# Designing a nanobody against a cyclophilin TM1367-like protein

The target is a bacterial cyclophilin TM1367-like domain-containing protein.

Target sequence: MPHPIRITVDKIEIDAQLSDTPAALALWEALPIERTVNTWGHEFYFDIGIRIENSAEASDIVEVGDIAYWPPGSALCIFFGRTPASQGQEIRAASPVTVLGTLIDTPTDKLRRVRTGTSIRIESKDIILRDSF

Starting nanobody, numbered sequentially along the chain: QVQLVESGGGLVQAGGSLRLSCAASGFTVSSADIHWYRQAPGKEREWVAAIGGGGGRTHYADSVKGRFTISRDNAKNTVYLQMNSLKPEDTAVYYCNVALDITPDDFENYWGQGTQVTVSA

Computed backbone of the complex, before any changes:
């Protein structure tokens, strides 16, 4: 069962889905998360403060819109284009990552303009709902 | 002109230490993420360590964690890789790397020439 989330960075709102894997559930259970991004080519990354074990299917090759976990930094990564590790048109992480989900629609032009230090918030779409009673 | 020059490689016995330097020109090392990679003969390039711009957060591949330390000297515009408890498996050409924004929408990737590290049994 996919888990719908909302990502907000520099007032850009992006819908995404986390997968049902144990790794993705670990992130889901930690939401909401608010951090500042670091950029590395066309990738955001930031420490999320949780330990997630890389899966046997971990890979350094990913696709546009992938949301992944990078163990060396305990980091969540969001890919929207080539990185310094890429060759040609591939999208490559610095070292193997575990994909946790994907963006529904990736606004690459807008994301490329976001700078290091920009706030990012990740939250459940269902939990964005009310605590207004 | 952006340039990275590695130095400090050499031949060392297992258990020994080396310090690699990556001297940068054409940009300020504290403003960007600097990475070390290595490539052994017949293998794909492998990420080793990184130091982040600004606050200088450091990250390491599992294979070197606890043995290698990346650091930065802003006054010398230089990044270092201190390699301790070296193993024959660490034998490789070591490269430093930076990606710098060239437009709001794109970046350019710069690599040094590499420095050879050879660890004998």
């Amino acid at each position: 069962m996919p888990h719908p989330i909302r990502i907000t960075v520099d007032k850009i709102e992006i819908d995404a889905q986390l997968s049902d894997t144990p790794a993705a559930l670990a992130l889901w259970e930690a939401l909401p998360i608010e951090r500042t991004v670091n950029t590395w080519g066309h990738e955001f990354y930031f420490d999320i403060g949780i330990r997630i074990e890389n899966s046997a299917e971990a890979s350094d090759i990913v696709e546009v819109g992938d949301i992944a976990y990078w163990p060396p930094g305990s980091a969540l990564c969001i890919f929207f284009g080539r990185t310094p590790a890429s060759q040609g048109q591939e999208i490559r992480a610095a070292s193997p990552v575990t994909v946790l989900g994907t963006l529904i629609d990736t606004p690459t032009d807008k994301l490329r303009r976001v700078r290091t230090g920009t706030s990012i918030r990740i939250e459940s779409k269902d939990i964005i709902l009310r605590d207004s009673f | 002109q952006v340039q990275l020059v590695e130095s400090g490689g050499g031949l060392v016995q297992a258990g020994g230490s080396l310090r690699l330097s990556c001297a940068a020109s054409g940009f300020t090392v504290s403003s960007a993420d600097i990475h070390w990679y290595r490539q052994a003969p017949g293998k794909e390039r492998e990420w080793v360590a990184a130091i982040g711009g600004g606050g200088g957060r450091t990250h390491y591949a599992d294979s070197v964690k606890g043995r290698f330390t990346i650091s930065r000297d802003n006054a010398k515009n230089t990044v270092y890789l201190q390699m301790n408890s070296l193993k024959p498996e660490d034998t490789a050409v070591y490269y430093c790397n930076v990606a710098l924004d060239i437009t709001p929408d794109d970046f350019e990737n710069y690599w040094g020439q590499g420095t050879q590290v050879t660890v004998s049994a």

All structures and binding outcomes here are computed predictions, not laboratory measurements.

## The CDR1, CDR2 and CDR3 contacts

A99F+D105K is expected to weaken binding greatly. In the binder's CDR3, A99 rests against target P84, while D105 forms a salt bridge with target R113 and a backbone hydrogen bond to target H42. The variant has no reliable modelled pose. Phenylalanine may crowd the proline and lysine may repel the arginine, but the effects cannot be separated. The starting nanobody remains the parent, the design on which new mutations are made.

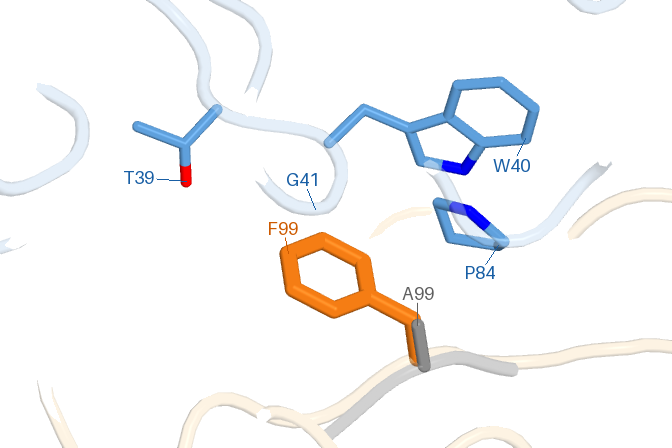
A99F beside target W40, G41 and P84, with the old side chain gray, the new one orange and target residues blue. The close-ups each come from a single predicted structure, whose polar contacts are dashed; the description keeps to bonds found in a majority of the models.

Against the target, the H35Y variant is predicted to perform far worse than the parent. Tyrosine keeps the CDR1 histidine's packing and hydrogen bonding with target W40, so the local contacts do not explain the drop. Elsewhere, the backbone of binder F107 loses its hydrogen bond to target R82.

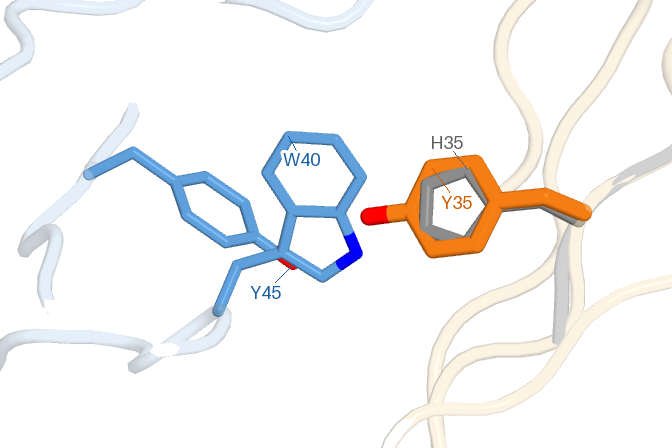
H35Y beside target W40 and Y45.

Here is what D33Y+A99M does to this binder: it sharply lowers predicted affinity. In the parent, D33 of CDR1 hydrogen-bonds to target Y45, and A99 meets target P84. The variant cannot be placed with confidence, perhaps because both replacements need more room.

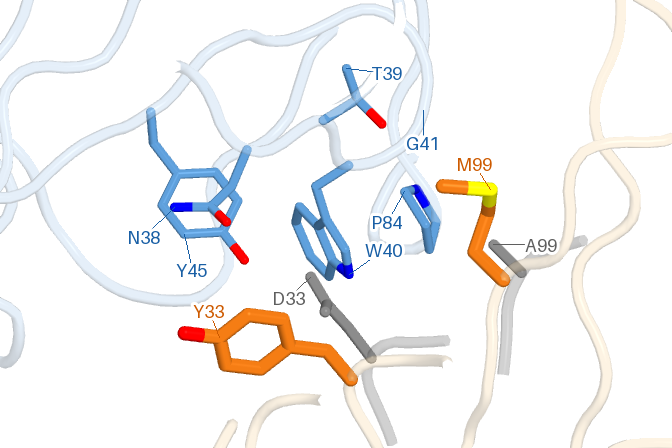
D33Y+A99M near target W40, Y45 and P84.

D33M+F107L is expected to weaken binding severely. Binder F107, in CDR3, nestles between target loop segments G41–H42 and R82–P84. Leucine offers less surface there, and methionine is a poor hydrogen-bond partner for target Y45. Either could matter, but no dependable pose emerges to show which.

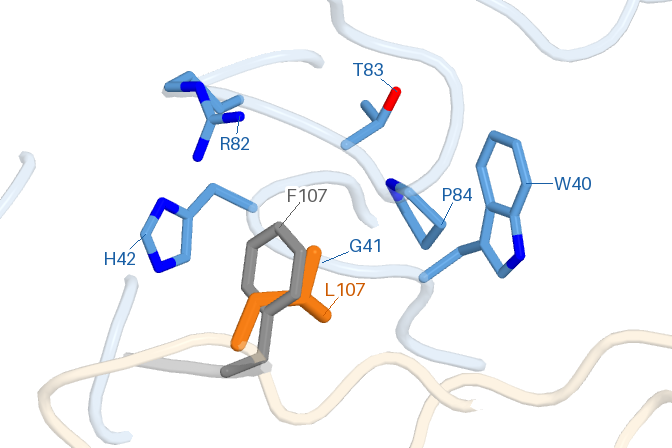
F107L among target G41, H42, R82, T83 and P84.

The R57S+D106P variant performs worse than the parent in the predictions. Binder R57, in CDR2, hydrogen-bonds to target N38, and binder D106 pairs with target R82; neither replacement holds a lasting contact. Binder D105 gains a salt bridge to target R112, while binder F107 loses its backbone bond to target R82.

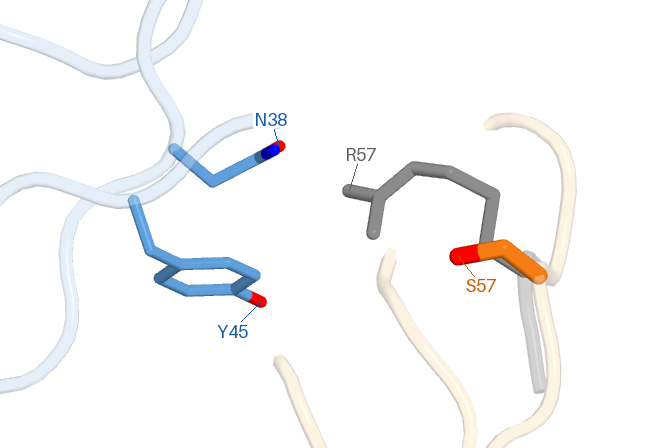
R57S near target N38 and Y45.

As for A99W, it lowers computed affinity by a wide margin. Where alanine touches only target P84, tryptophan also reaches target T39, W40 and G41, and the bond from binder F107 to target R82 disappears. More contact need not mean a better fit: the large ring probably wedges into a space too small for it.

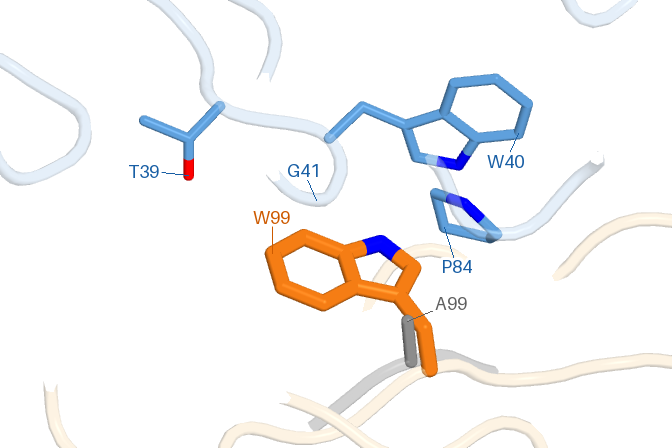
A99W among target T39, W40, G41 and P84.

H35E+D105Q is expected to weaken binding greatly. The mutations remove the ring that lies against target W40 and the charge that pairs with target R113. Both losses are plausible causes, though the modelled complex is too uncertain to reveal new contacts.

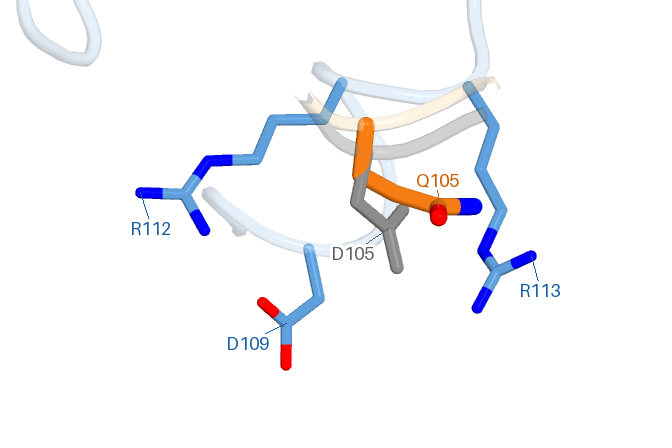
D105Q near target D109, R112 and R113.

## Along CDR3, facing target G41 and P84

Against the target, the N97D+N109H variant is predicted to do worse than the parent, still the starting nanobody. Binder N97 grazes target P84, whereas aspartate makes no stable contact. Histidine retains the packing of binder N109 on that proline and the hydrogen bond to its backbone. Binder F107 again loses its bond to target R82, but the contacts point to no clear cause.

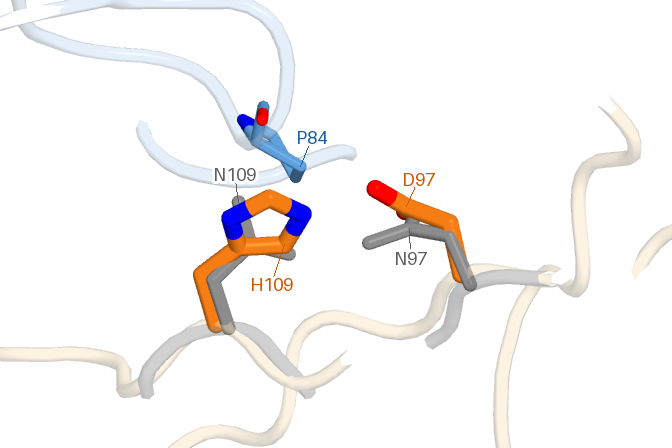
N97D+N109H around target P84.

Here is what D101Y+D106E does: it raises predicted affinity, and this variant becomes the parent. Binder D101 has no steady partner, but tyrosine lies against target G41 and hydrogen-bonds to its backbone and to target T39. Glycine, lacking a side chain, leaves a surface that a flat ring can cover. The longer acid at binder position 106 switches its salt bridge from target R82 to R112. Either mutation may supply the gain. Binder F107 loses its bond to target R82 here too, so that loss alone does not decide an outcome.

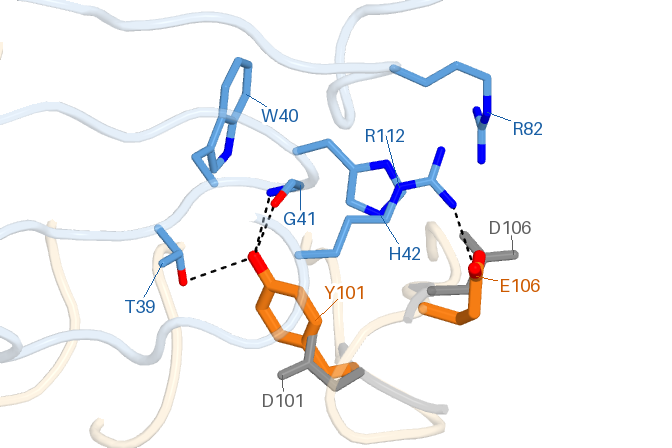
D101Y+D106E with target T39, G41, R82 and R112.

Y101P+F107M is expected to weaken binding drastically, and yields no trustworthy pose. Both parent rings lean on target G41. Proline cannot reproduce the tyrosine's hydrogen bonds and restricts the backbone, while flexible methionine may fill the space between the target loops less well than phenylalanine.

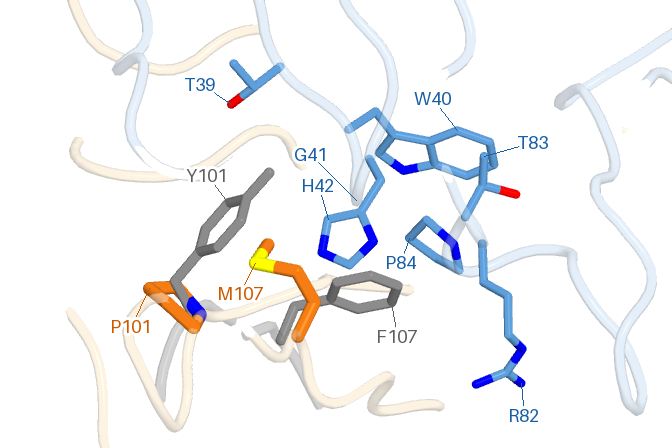
Y101P+F107M with target T39, G41, H42, R82 and P84.

The D33S+N109Q variant performs far worse than the parent in the model. It sits differently on the target: binder position 33 hydrogen-bonds to target S59 instead of Y45, and position 109 loses its hold on target P84. This suggests that at least one of the original polar side chains helps set the orientation.

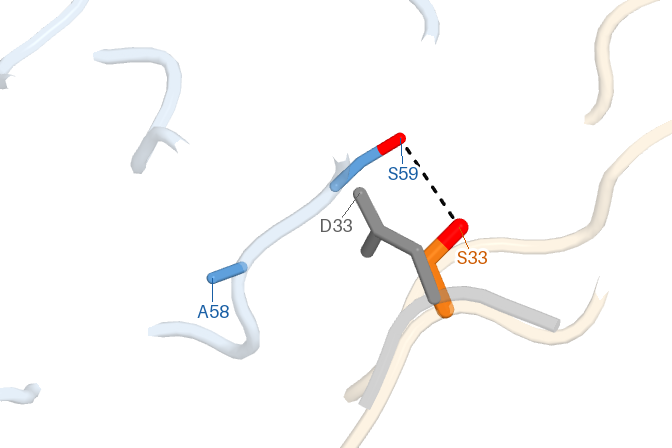
D33S near target A58 and S59, with the old binder laid onto the new pose.

As for F107Y+N109F, it lowers predicted affinity. Binder Y107 leaves target R82–P84 and hydrogen-bonds to target T39 and the G41 backbone. Binder F109 covers the vacated segment but lacks asparagine's bond to target P84. Binder Y101 gives up its partners and turns toward target R112 and R115, so the rings seem to compete for the same surface.

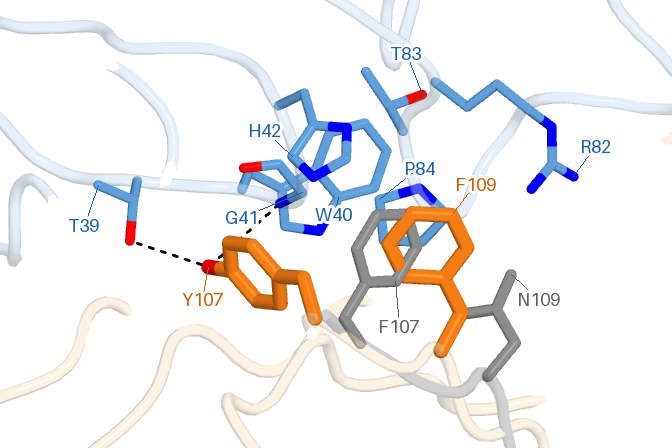
F107Y+N109F with target T39, G41, H42, R82 and P84.

D105E is expected to leave binding about as it is, and is not carried forward. Glutamate preserves the backbone bond to target H42, the packing on R112 and the salt bridge with R113, adding some packing against that last arginine. Either acid apparently reaches this basic patch well enough.

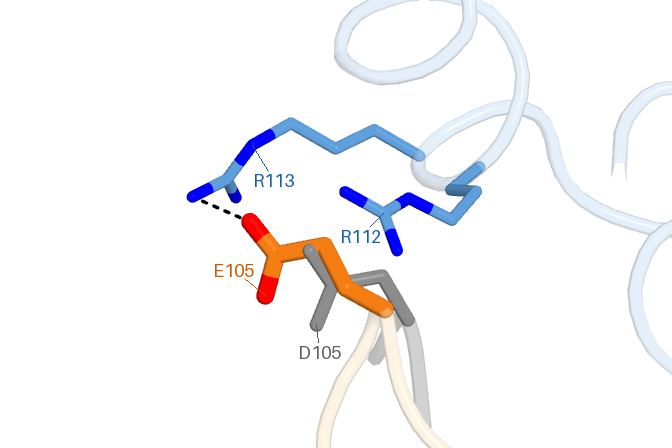
D105E beside target R112 and R113.

Against the target, the A99G variant is predicted to perform better than the parent, and replaces it. Without the methyl group, this position only brushes target P84. However, binder Y37, N97 and N109 gain hydrogen bonds to the backbones of target A94, P84 and S86, respectively, while binder H59 loses contact with target P72. Glycine may let the surfaces settle closer, which fits the poor showing of bulky residues here.

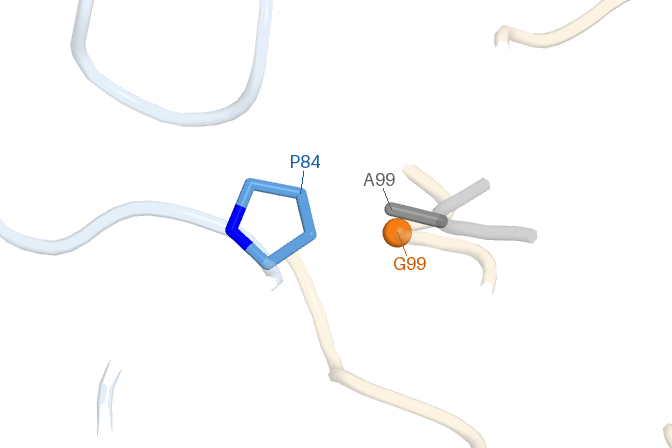
A99G beside target P84.

Here is what G99V+Y101H does to the binder: it cuts computed affinity steeply, leaving no credible pose. Valine puts a branched side chain where glycine just skims target P84. Histidine is shorter than tyrosine and may miss its bonds to target T39 and G41. Either change could be responsible.

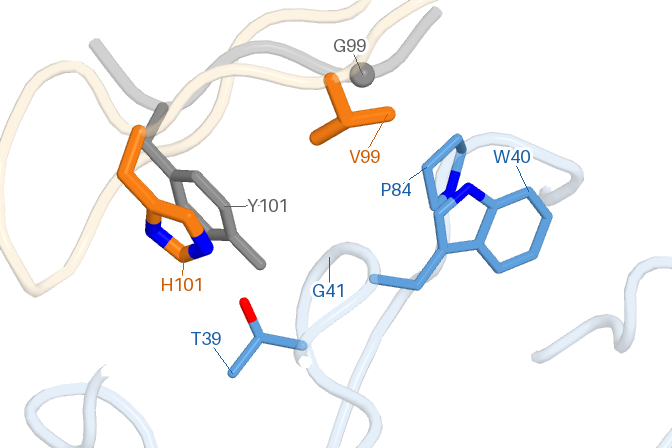
G99V+Y101H with target T39, W40, G41 and P84.

Y101T+F107Y is expected to weaken binding. Threonine loses the contacts with target T39 and G41, probably for lack of reach. Binder Y107 stays between the loops but leaves target H42, and bonds to the target T83 backbone; the bond to target R82, present again in this parent, is gone. Binder D105 also loses its bond to target H42.

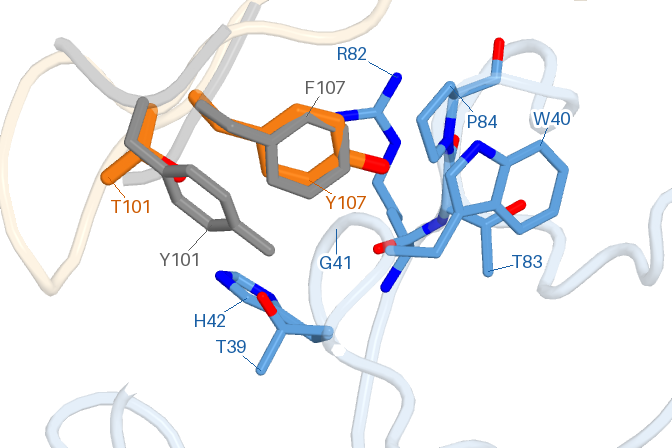
Y101T+F107Y with target T39, G41, H42, R82 and T83.

## CDR2 and the middle of CDR3

The R57Q+F107W variant is predicted to perform on par with the parent, which is retained. Binder R57 has no steady contact in this parent, and neither does glutamine. Tryptophan covers the same target residues as phenylalanine and hydrogen-bonds to the target R82 backbone. Binder H59 regains target P72 and binder Y101 bonds to the target W40 backbone, but the bonds that came with A99G vanish. Gains and losses may cancel.

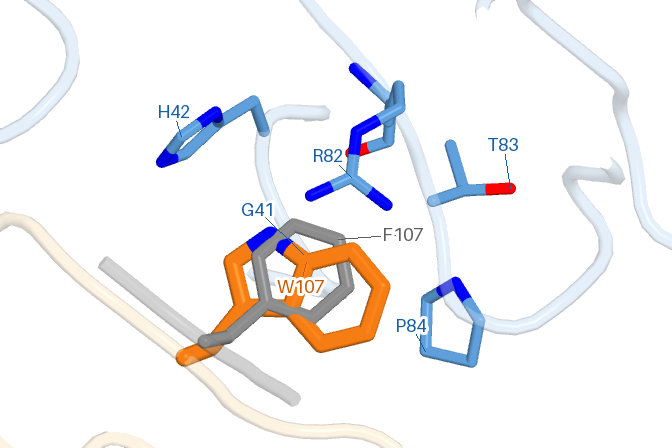
F107W among target G41, H42, R82, T83 and P84.

As for H59Y+P104D, it raises predicted affinity, and both mutations are kept. In CDR2, tyrosine extends the histidine's packing on target W70 and G73 to include P72. In CDR3, proline only grazes target R112 and R115, whereas aspartate forms a salt bridge with R115 and bonds to it through its own backbone. Binder R57 also gains a bond to the target G73 backbone, and binder E106 pairs again with target R112. A larger ring suits a nonpolar patch and an acid suits a basic one, but neither mutation is tested alone.

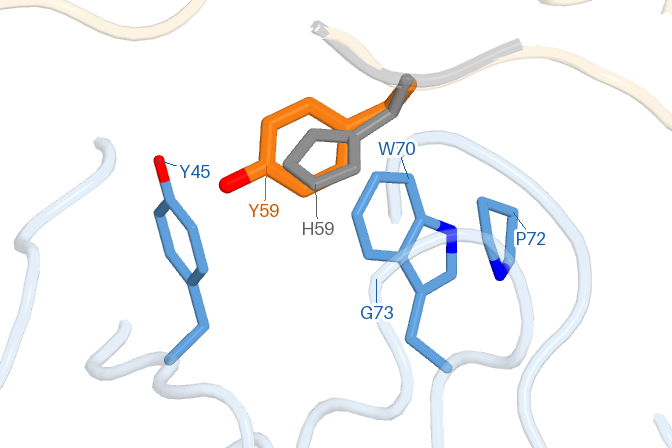
H59Y with target Y45, W70, P72 and G73.

## The whole interface

The best design overall carries H59Y+A99G+D101Y+P104D+D106E. It has a confidently modelled interface and is predicted to bind far better than the starting nanobody.

Final sequence: QVQLVESGGGLVQAGGSLRLSCAASGFTVSSADIHWYRQAPGKEREWVAAIGGGGGRTYYADSVKGRFTISRDNAKNTVYLQMNSLKPEDTAVYYCNVGLYITDDEFENYWGQGTQVTVSA

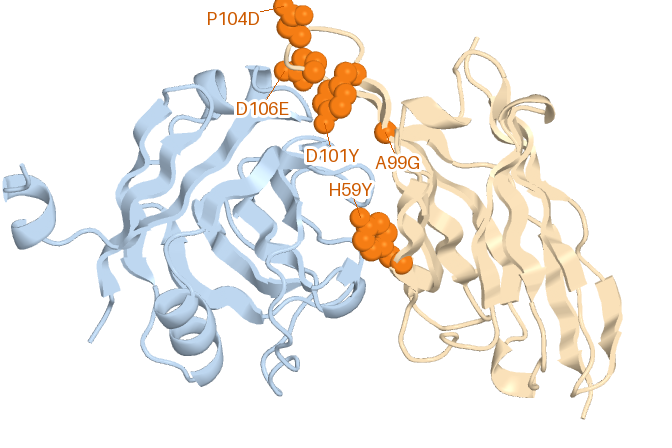
The final complex, with the target pale blue, the binder pale orange and side chains that differ from the start as orange spheres.

The predictions favor a CDR3 that fits closely against the target loops around G41 and P84. In the binder, that means glycine at 99, tyrosine at 101, phenylalanine or possibly tryptophan at 107, and asparagines at 97 and 109 to bond with the target backbone. Acids at binder positions 104, 105 and 106 complement target R115, R113 and R112, respectively. Of the retained mutations, only A99G shows its benefit in isolation.

Outside CDR3, the favored binder keeps D33 and H35 against target Y45 and W40, and sets aromatic Y59 and framework W47, which is never varied, against target W70 and P72. The predictions argue most directly against bulk at binder position 99 and tyrosine at 35. Paired mutations also suggest avoiding replacement of D33 or N109, loss of the acid at 105 or the tyrosine at 101, and leucine, methionine or tyrosine at 107.